# Interface substitutions in a minibinder against VacJ

The target was VacJ from Geobacteraceae, or possibly one domain of it. Its binding site spanned helices and loops, combining hydrophobic side chains with several acidic ones.

Target sequence: MLNRGLVIVSPKEPFRQWLLSLPEPIDVSLEEINEDRSAYLITEFEDDKHRDRVLTKSFKMIFEDQLVNWWTRNEDWPKKRDLPTFKKWFDLQFHSIVEDLVNDDLVDE

Starting 82-residue binder: MTREEAEALEVPSRSARFAARHDVDARIEKDGDILHLIFERDGERREAVADIRDGPTVQDVKRDMFVQLRRFVIRLKKLDRQ

The two are predicted to dock like this:
Amino acid sequence: MLNRGLVIVSPKEPFRQWLLSLPEPIDVSLEEINEDRSAYLITEFEDDKHRDRVLTKSFKMIFEDQLVNWWTRNEDWPKKRDLPTFKKWFDLQFHSIVEDLVNDDLVDE
Amino acid sequence: MTREEAEALEVPSRSARFAARHDVDARIEKDGDILHLIFERDGERREAVADIRDGPTVQDVKRDMFVQLRRFVIRLKKLDRQ
């Protein structure tokens, strides 16, 4: 069992509307956006209060990763990227038990 | 990025897996200081360039490749529905 938690992040309608608003609009359904959801390893957490603190520390990086994976020009990103906005734009599914079934070390490519 | 980094640059595994899922040939062709990011399937082609003289990092190019590949796949899906 890893000493990490995991959050699966699913963009919601505000994210899709942002894609449509881009200088070169990206017209895709939520189903298409969510064909392969992102999973993020986060600091391990014991309960809901601890999870909320971990989210507070991590959400900015998650928001930016989601944005840059669809549009690399930062000037076109939403200006308001606070936690309430993040929670409106994304559904979050947290997991406290994460198992690594592979013997090799994790690498970041 | 340096010229050595550019010569060693391979298609990132995220982009390679995404391309394979959609039957896209995704590759990087190197021409001096120019990196050509090429995507092809069924007669459709998309190309993006990165000039290392403009000072991109390795991560900048890897990210751009994924974004361009996704745009190509979105186009392919629209064509497939016709």

Binder helix 3 lay against target V68, N69, W70 and T72 and reached loop residues including E24, I26, V28 and E35. Helix 2 contacted target D36, N69 and E109. All structures and outcomes were computed, not measured, and real binding may differ. Each trial modified the best design so far, called the parent.

## Trial 1: H36R and R71P

H36R and R71P in the binder were expected to lower affinity sharply. In the parent, H36 on strand 2 had no stable target contact, whereas R71 formed a salt bridge with target E24 and rested against I26. The variant could not be placed reliably. Proline probably distorted helix 3 besides removing those contacts, although H36R may have contributed.

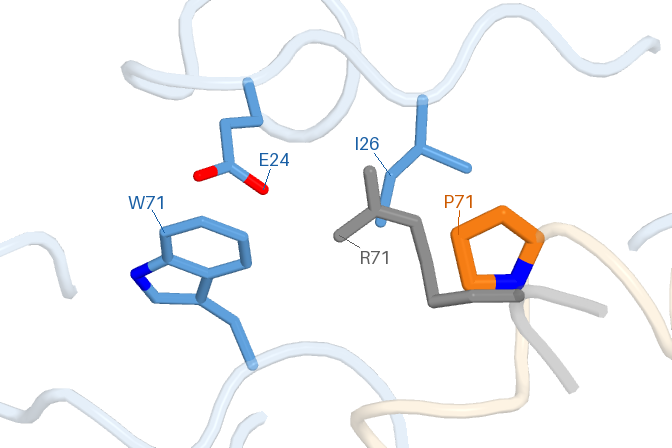
R71P beside target E24, I26 and W71, with the old side chain in gray, the new one in orange and target residues in blue. These views use one predicted model apiece and draw its polar contacts as dashes; the text goes by what most predictions agree on, which may be fewer bonds.

## Trial 2: F66L and R71N

For the F66L/R71N variant, predicted binding deteriorated. F66 in helix 3 had only grazed target N69, while R71 had engaged target E24 and I26. No dependable binding mode emerged. Asparagine is short, neutral and a poor helix former, which could explain part of the loss.

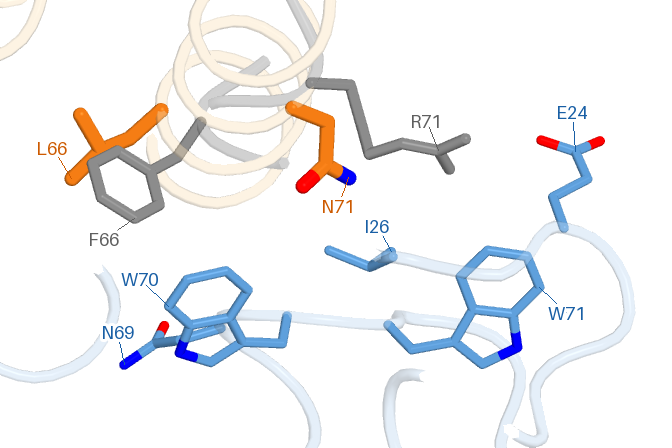
R71N and F66L with target E24, I26, N69, W70 and W71.

## Trial 3: R63L and D64Y

Following R63L and D64Y in helix 3, the binder was predicted to bind much more strongly, and it became the parent. L63 kept the packing against target V68 but gave up a salt bridge to D65. Y64 brushed target T72, whereas D64 had lacked a lasting contact. Elsewhere, binder R71 gained packing against target E24, and binder K78 hydrogen-bonded to the backbone of target D27. Removing two adjacent charges may have let the helix settle better.

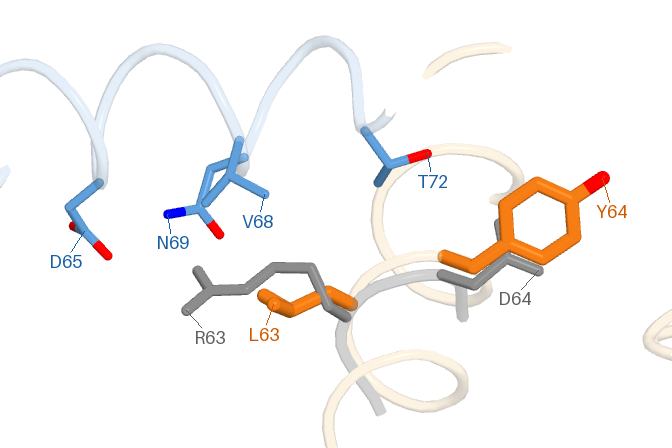
R63L and D64Y with target D65, V68, N69 and T72.

## Trial 4: R14L and V67W

Per the model, R14L with V67W probably impaired recognition severely. R14 in helix 2 had hydrogen-bonded to target N69, and V67 in helix 3 had nestled among target N69, W70 and T72. The variant's placement was uncertain, but tryptophan was plausibly too large for the space valine filled.

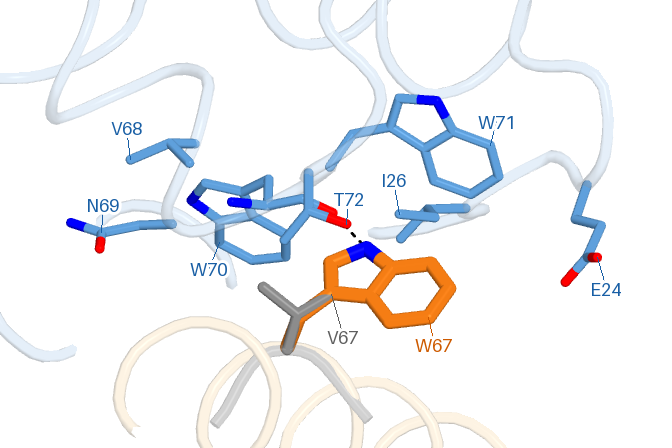
V67W with target E24, I26, V68, N69, W70, W71 and T72.

## Trial 5: R14Y and I74S

The binder bearing R14Y and I74S was predicted to hold the target far less well than the parent, and it found no reliable orientation. I74 in helix 3 had packed against target V28, a hydrophobic contact that small, polar serine would struggle to keep. The hydrogen bond from R14 to target N69 may also have been lost.

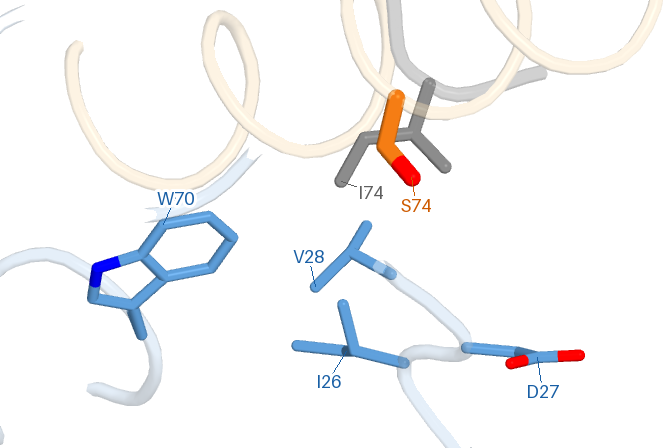
I74S with target I26, D27, V28 and W70.

## Trial 6: R14N and R21N

R14N and R21N were expected to weaken the complex greatly. These helix 2 arginines had supplied a hydrogen bond to target N69 and a salt bridge to target D36, respectively. The new contacts could not be established, but asparagines probably lacked the reach and charge suited to this acidic surface.

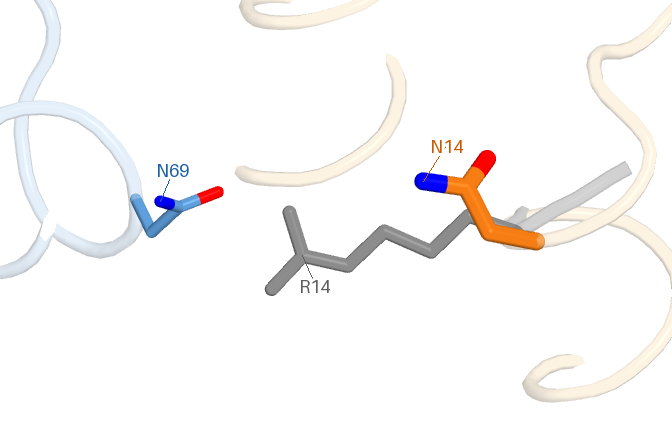
R14N with target N69, the variant superimposed on the parent's pose.

## Trial 7: R17E and R70Y

R17E and R70Y were expected to lower affinity steeply, and no trustworthy complex resulted. R70 in helix 3 had hydrogen-bonded to the backbone of target N69 while lying against W70, a dual role that tyrosine may not reproduce. R17 in helix 2 had skimmed target E109, which glutamate could repel.

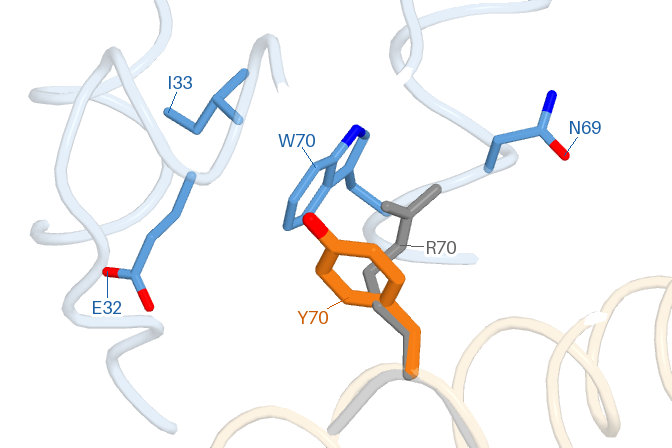
R70Y with target E32, I33, N69 and W70, the variant superimposed on the parent's pose.

## Trial 8: R21K and K77H

For the R21K/K77H variant, modelled binding declined. K21 lost the salt bridge to target D36 and only grazed E35. H77 in helix 3 lost the bridge to target E35 and found no steady partner. The shorter side chains, with histidine also mostly neutral, apparently paired poorly with these acids.

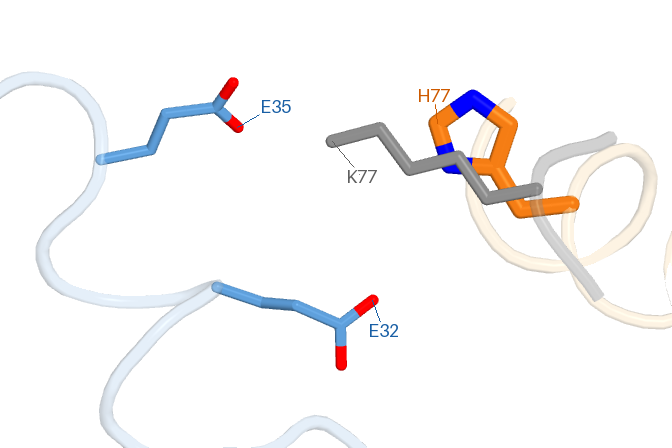
K77H with target E32 and E35.

## Trial 9: R14L and L63D

Following R14L and L63D, the binder was predicted to bind more weakly. L14 kept only a faint contact with target N69, without the hydrogen bond. D63 still met target V68, but its charge may have been unfavorable near target D65. Binder R21 and F66 gained packing against target D36 and N69, respectively, while binder R71 lost its packing against target E24.

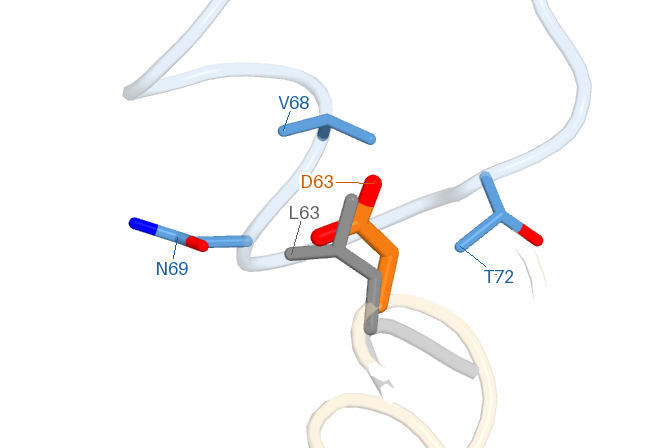
L63D with target V68, N69 and T72.

## Trial 10: K30R and Y64E

Per the model, K30R with Y64E probably left recognition intact, and the parent was retained. Position 30 on strand 1 had no persistent target contact in either form. E64 replaced a glancing contact with target T72 by a hydrogen bond, suggesting that the aromatic ring was dispensable.

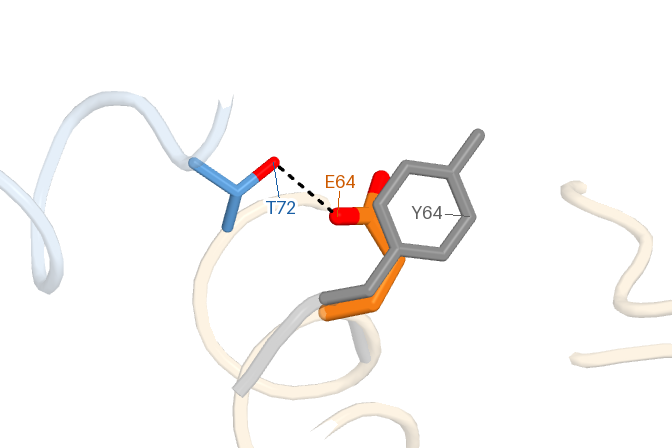
Y64E with target T72.

## Trial 11: S13A and R71P

The binder bearing S13A and R71P was predicted to bind far worse than the parent and could not be positioned with confidence. Alanine removed the helix 2 hydroxyl that had hydrogen-bonded to target E109. Proline removed the arginine paired with target E24 and, lacking a backbone amide hydrogen, probably disrupted helix 3.

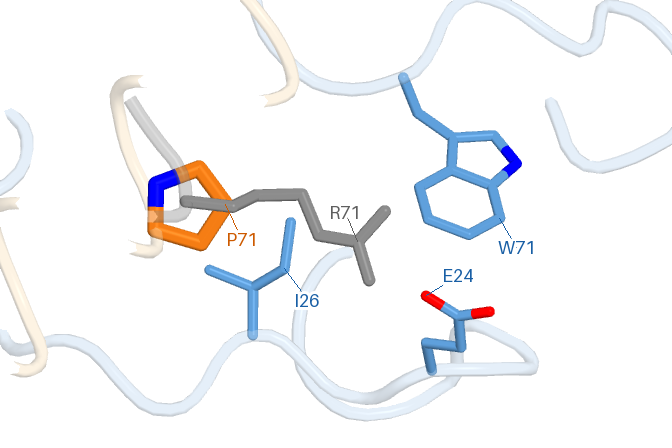
R71P with target E24, I26 and W71.

## Trial 12: R14K and K77H

R14K and K77H were expected to weaken the complex severely. R14 had hydrogen-bonded to target N69, and K77 had paired with target E35, but the variant's contacts were unresolved. Because K77H also featured in trial 8, loss of that charge was a plausible contributor, although neither trial isolated it.

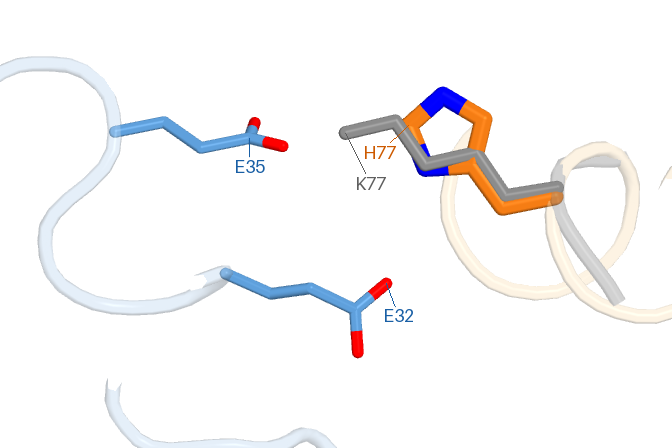
K77H with target E32 and E35, the variant superimposed on the parent's pose.

## Trial 13: F66A and I74L

F66A and I74L were expected to reduce affinity greatly, and the binding mode became uncertain. F66 had lightly contacted target N69, and I74 had rested on target V28. Removing the ring may have undermined the binder's own packing, or leucine's different branching may have fitted V28 poorly.

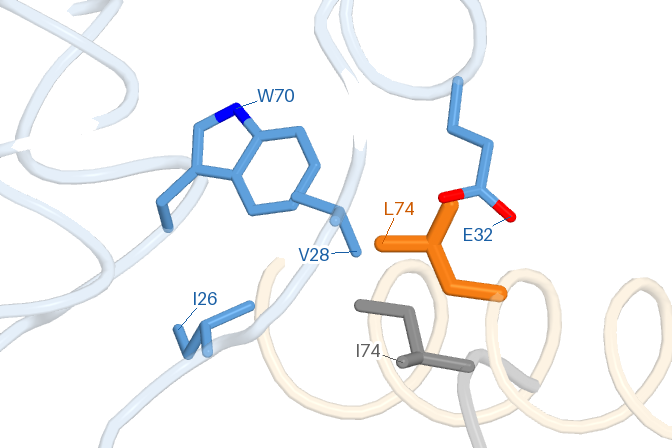
I74L with target I26, V28, E32 and W70.

## Trial 14: K62T and V67L

For the K62T/V67L variant, predicted binding deteriorated sharply, with no well-defined placement. K62 in helix 3 had made only marginal contact with target E109, whereas V67 had fitted against target N69, W70 and T72. Even one extra carbon may have crowded that spot, although threonine could also have destabilized the helix.

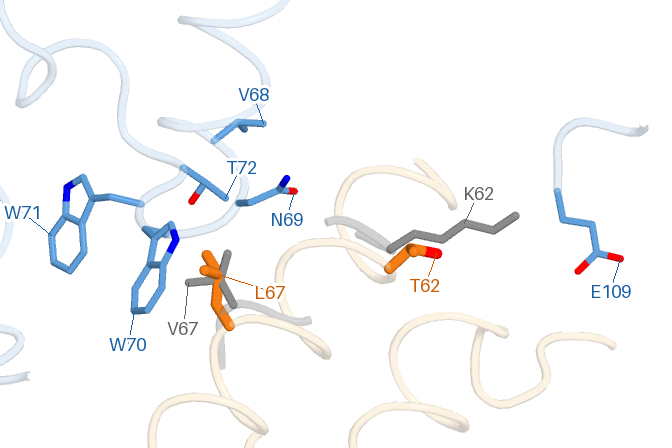
V67L and K62T with target V68, N69, W70, W71, T72 and E109.

## Trial 15: K62N and R70D

Following K62N and R70D, the binder was predicted to bind more weakly and in a different orientation. N62 lost the faint contact with target E109. D70 gave up the arginine's contacts with target N69 and W70 and lay near target D36, where the like charges probably repelled.

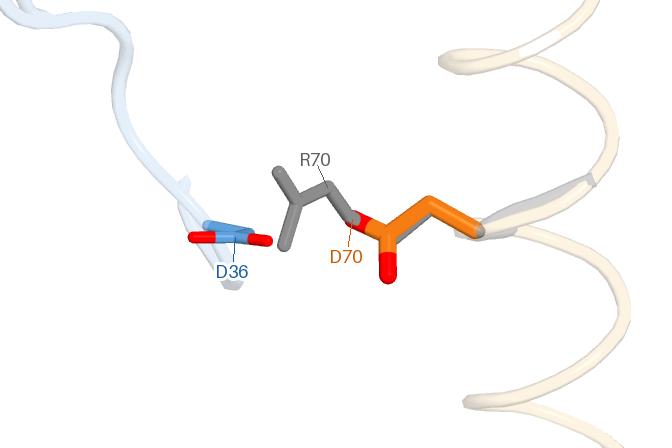
R70D with target D36, the parent superimposed on the new pose.

## Trial 16: R14H and R71L

Per the model, R14H with R71L probably left recognition about the same, so the parent was kept. H14 lost the hydrogen bond to target N69, and L71 exchanged the salt bridge and packing with target E24 for packing against I26. Either those polar contacts mattered little, or the hydrophobic contact compensated.

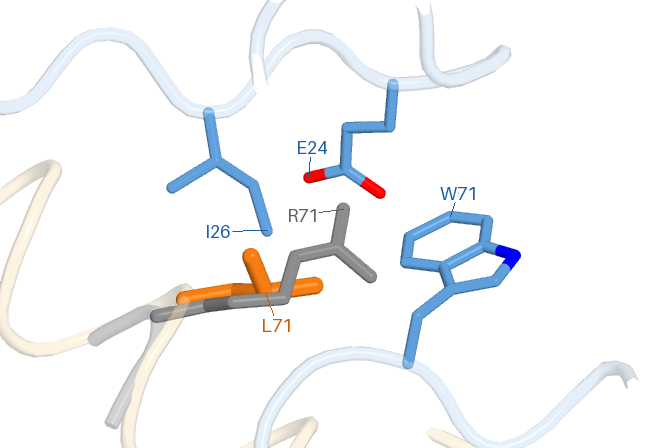
R71L with target E24, I26 and W71.

## Trial 17: L63H and R71Q

The binder bearing L63H and R71Q was predicted to bind better than the parent and replaced it. H63 preserved the packing against target V68. Q71 lost the bridge to target E24 and only brushed I26 and W71, while binder K78 lost its bond to target D27. However, binder F66 gained packing against target N69, as did binder V67 against target W71. A closer central fit may have outweighed the peripheral losses.

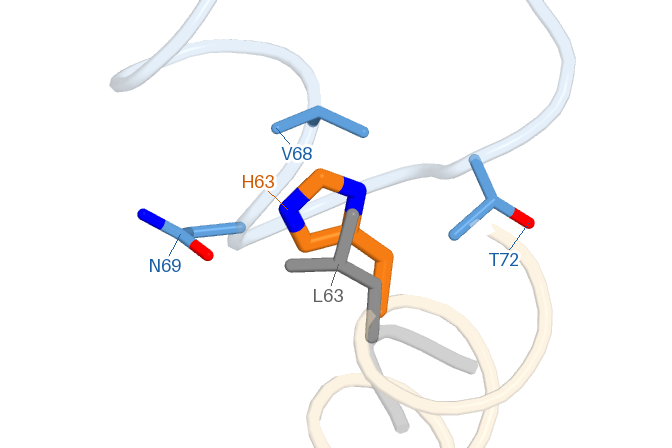
L63H with target V68, N69 and T72.

## Trial 18: Q71Y and K77Y

Q71Y and K77Y were expected to leave the strength of the complex about unchanged and were not carried forward. The binder adopted a different pose, in which Y71 traded faint contacts with target I26 and W71 for packing against V28 and W70. Y77 lost the lysine's salt bridges to target E32 and E35 without replacing them. Gain and loss may have cancelled.

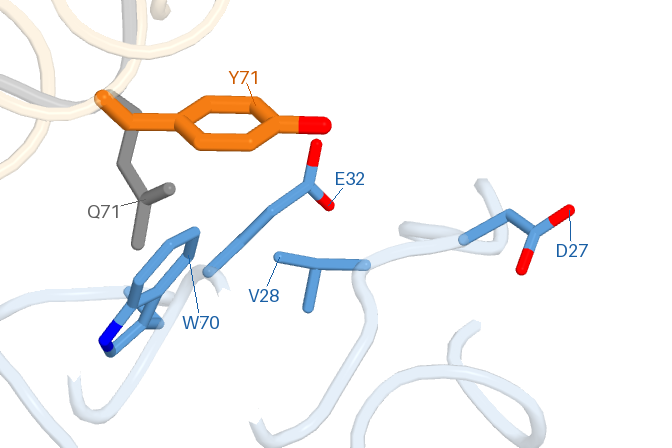
Q71Y with target D27, V28, E32 and W70, the parent superimposed on the new pose.

## Trial 19: R14K and H63N

R14K and H63N in the binder were expected to raise affinity, and both were adopted. K14 kept the hydrogen bond to target N69, and N63 kept the packing against target V68, so the contacts did not explain the improvement.

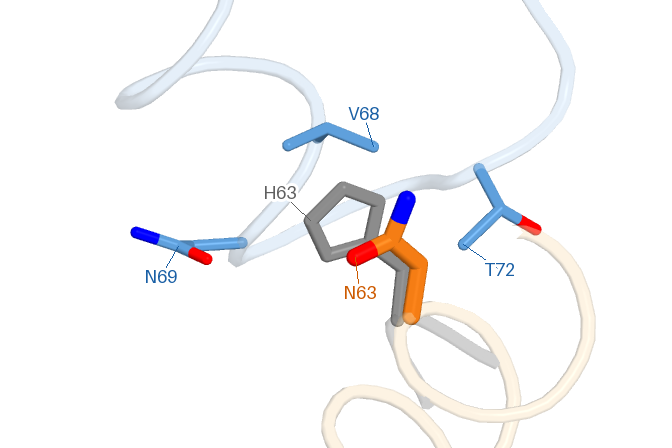
H63N with target V68, N69 and T72.

## The best design and the target's preferences

The trial 19 variant ranked highest and was predicted to bind far better than the starting design, with a confidently modelled interface. It differed from the start by R14K, R63N, D64Y and R71Q.

Final sequence: MTREEAEALEVPSKSARFAARHDVDARIEKDGDILHLIFERDGERREAVADIRDGPTVQDVKNYMFVQLRQFVIRLKKLDRQ

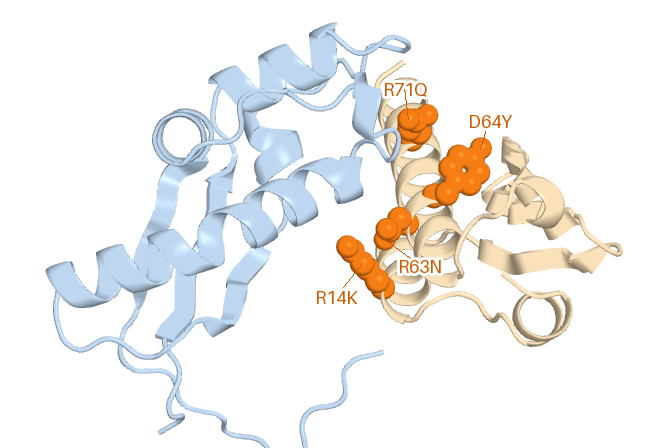
The final complex, with the target in pale blue, the binder in pale orange and side chains that differ from the start as orange spheres.

Because substitutions came in pairs, preferences at single positions remained inferences. The predictions favored an interface centered on binder helix 3, with a compact valine at 67 against target N69 through T72 and an arginine at 70 engaging the target's N69 backbone and W70. Phenylalanine at 66 against target N69 and isoleucine at 74 against target V28 completed this core.

Around it, the predictions favored partners for the target's acids: binder R21 for D36, binder K77 for E32 and E35, and binder S13 for E109. Position 14 did best with a long, basic hydrogen-bond donor to target N69, although histidine was tolerated. Position 63 did best with an uncharged side chain against target V68. Position 64 accepted tyrosine or glutamate, and position 71 accepted glutamine, leucine or tyrosine without needing a salt bridge.

The predictions argued against proline in helix 3, larger residues at 67, replacement of F66, R70 or I74, acidic residues at 63 or 70, and giving up the salt bridges at 21 and 77 without a compensating contact.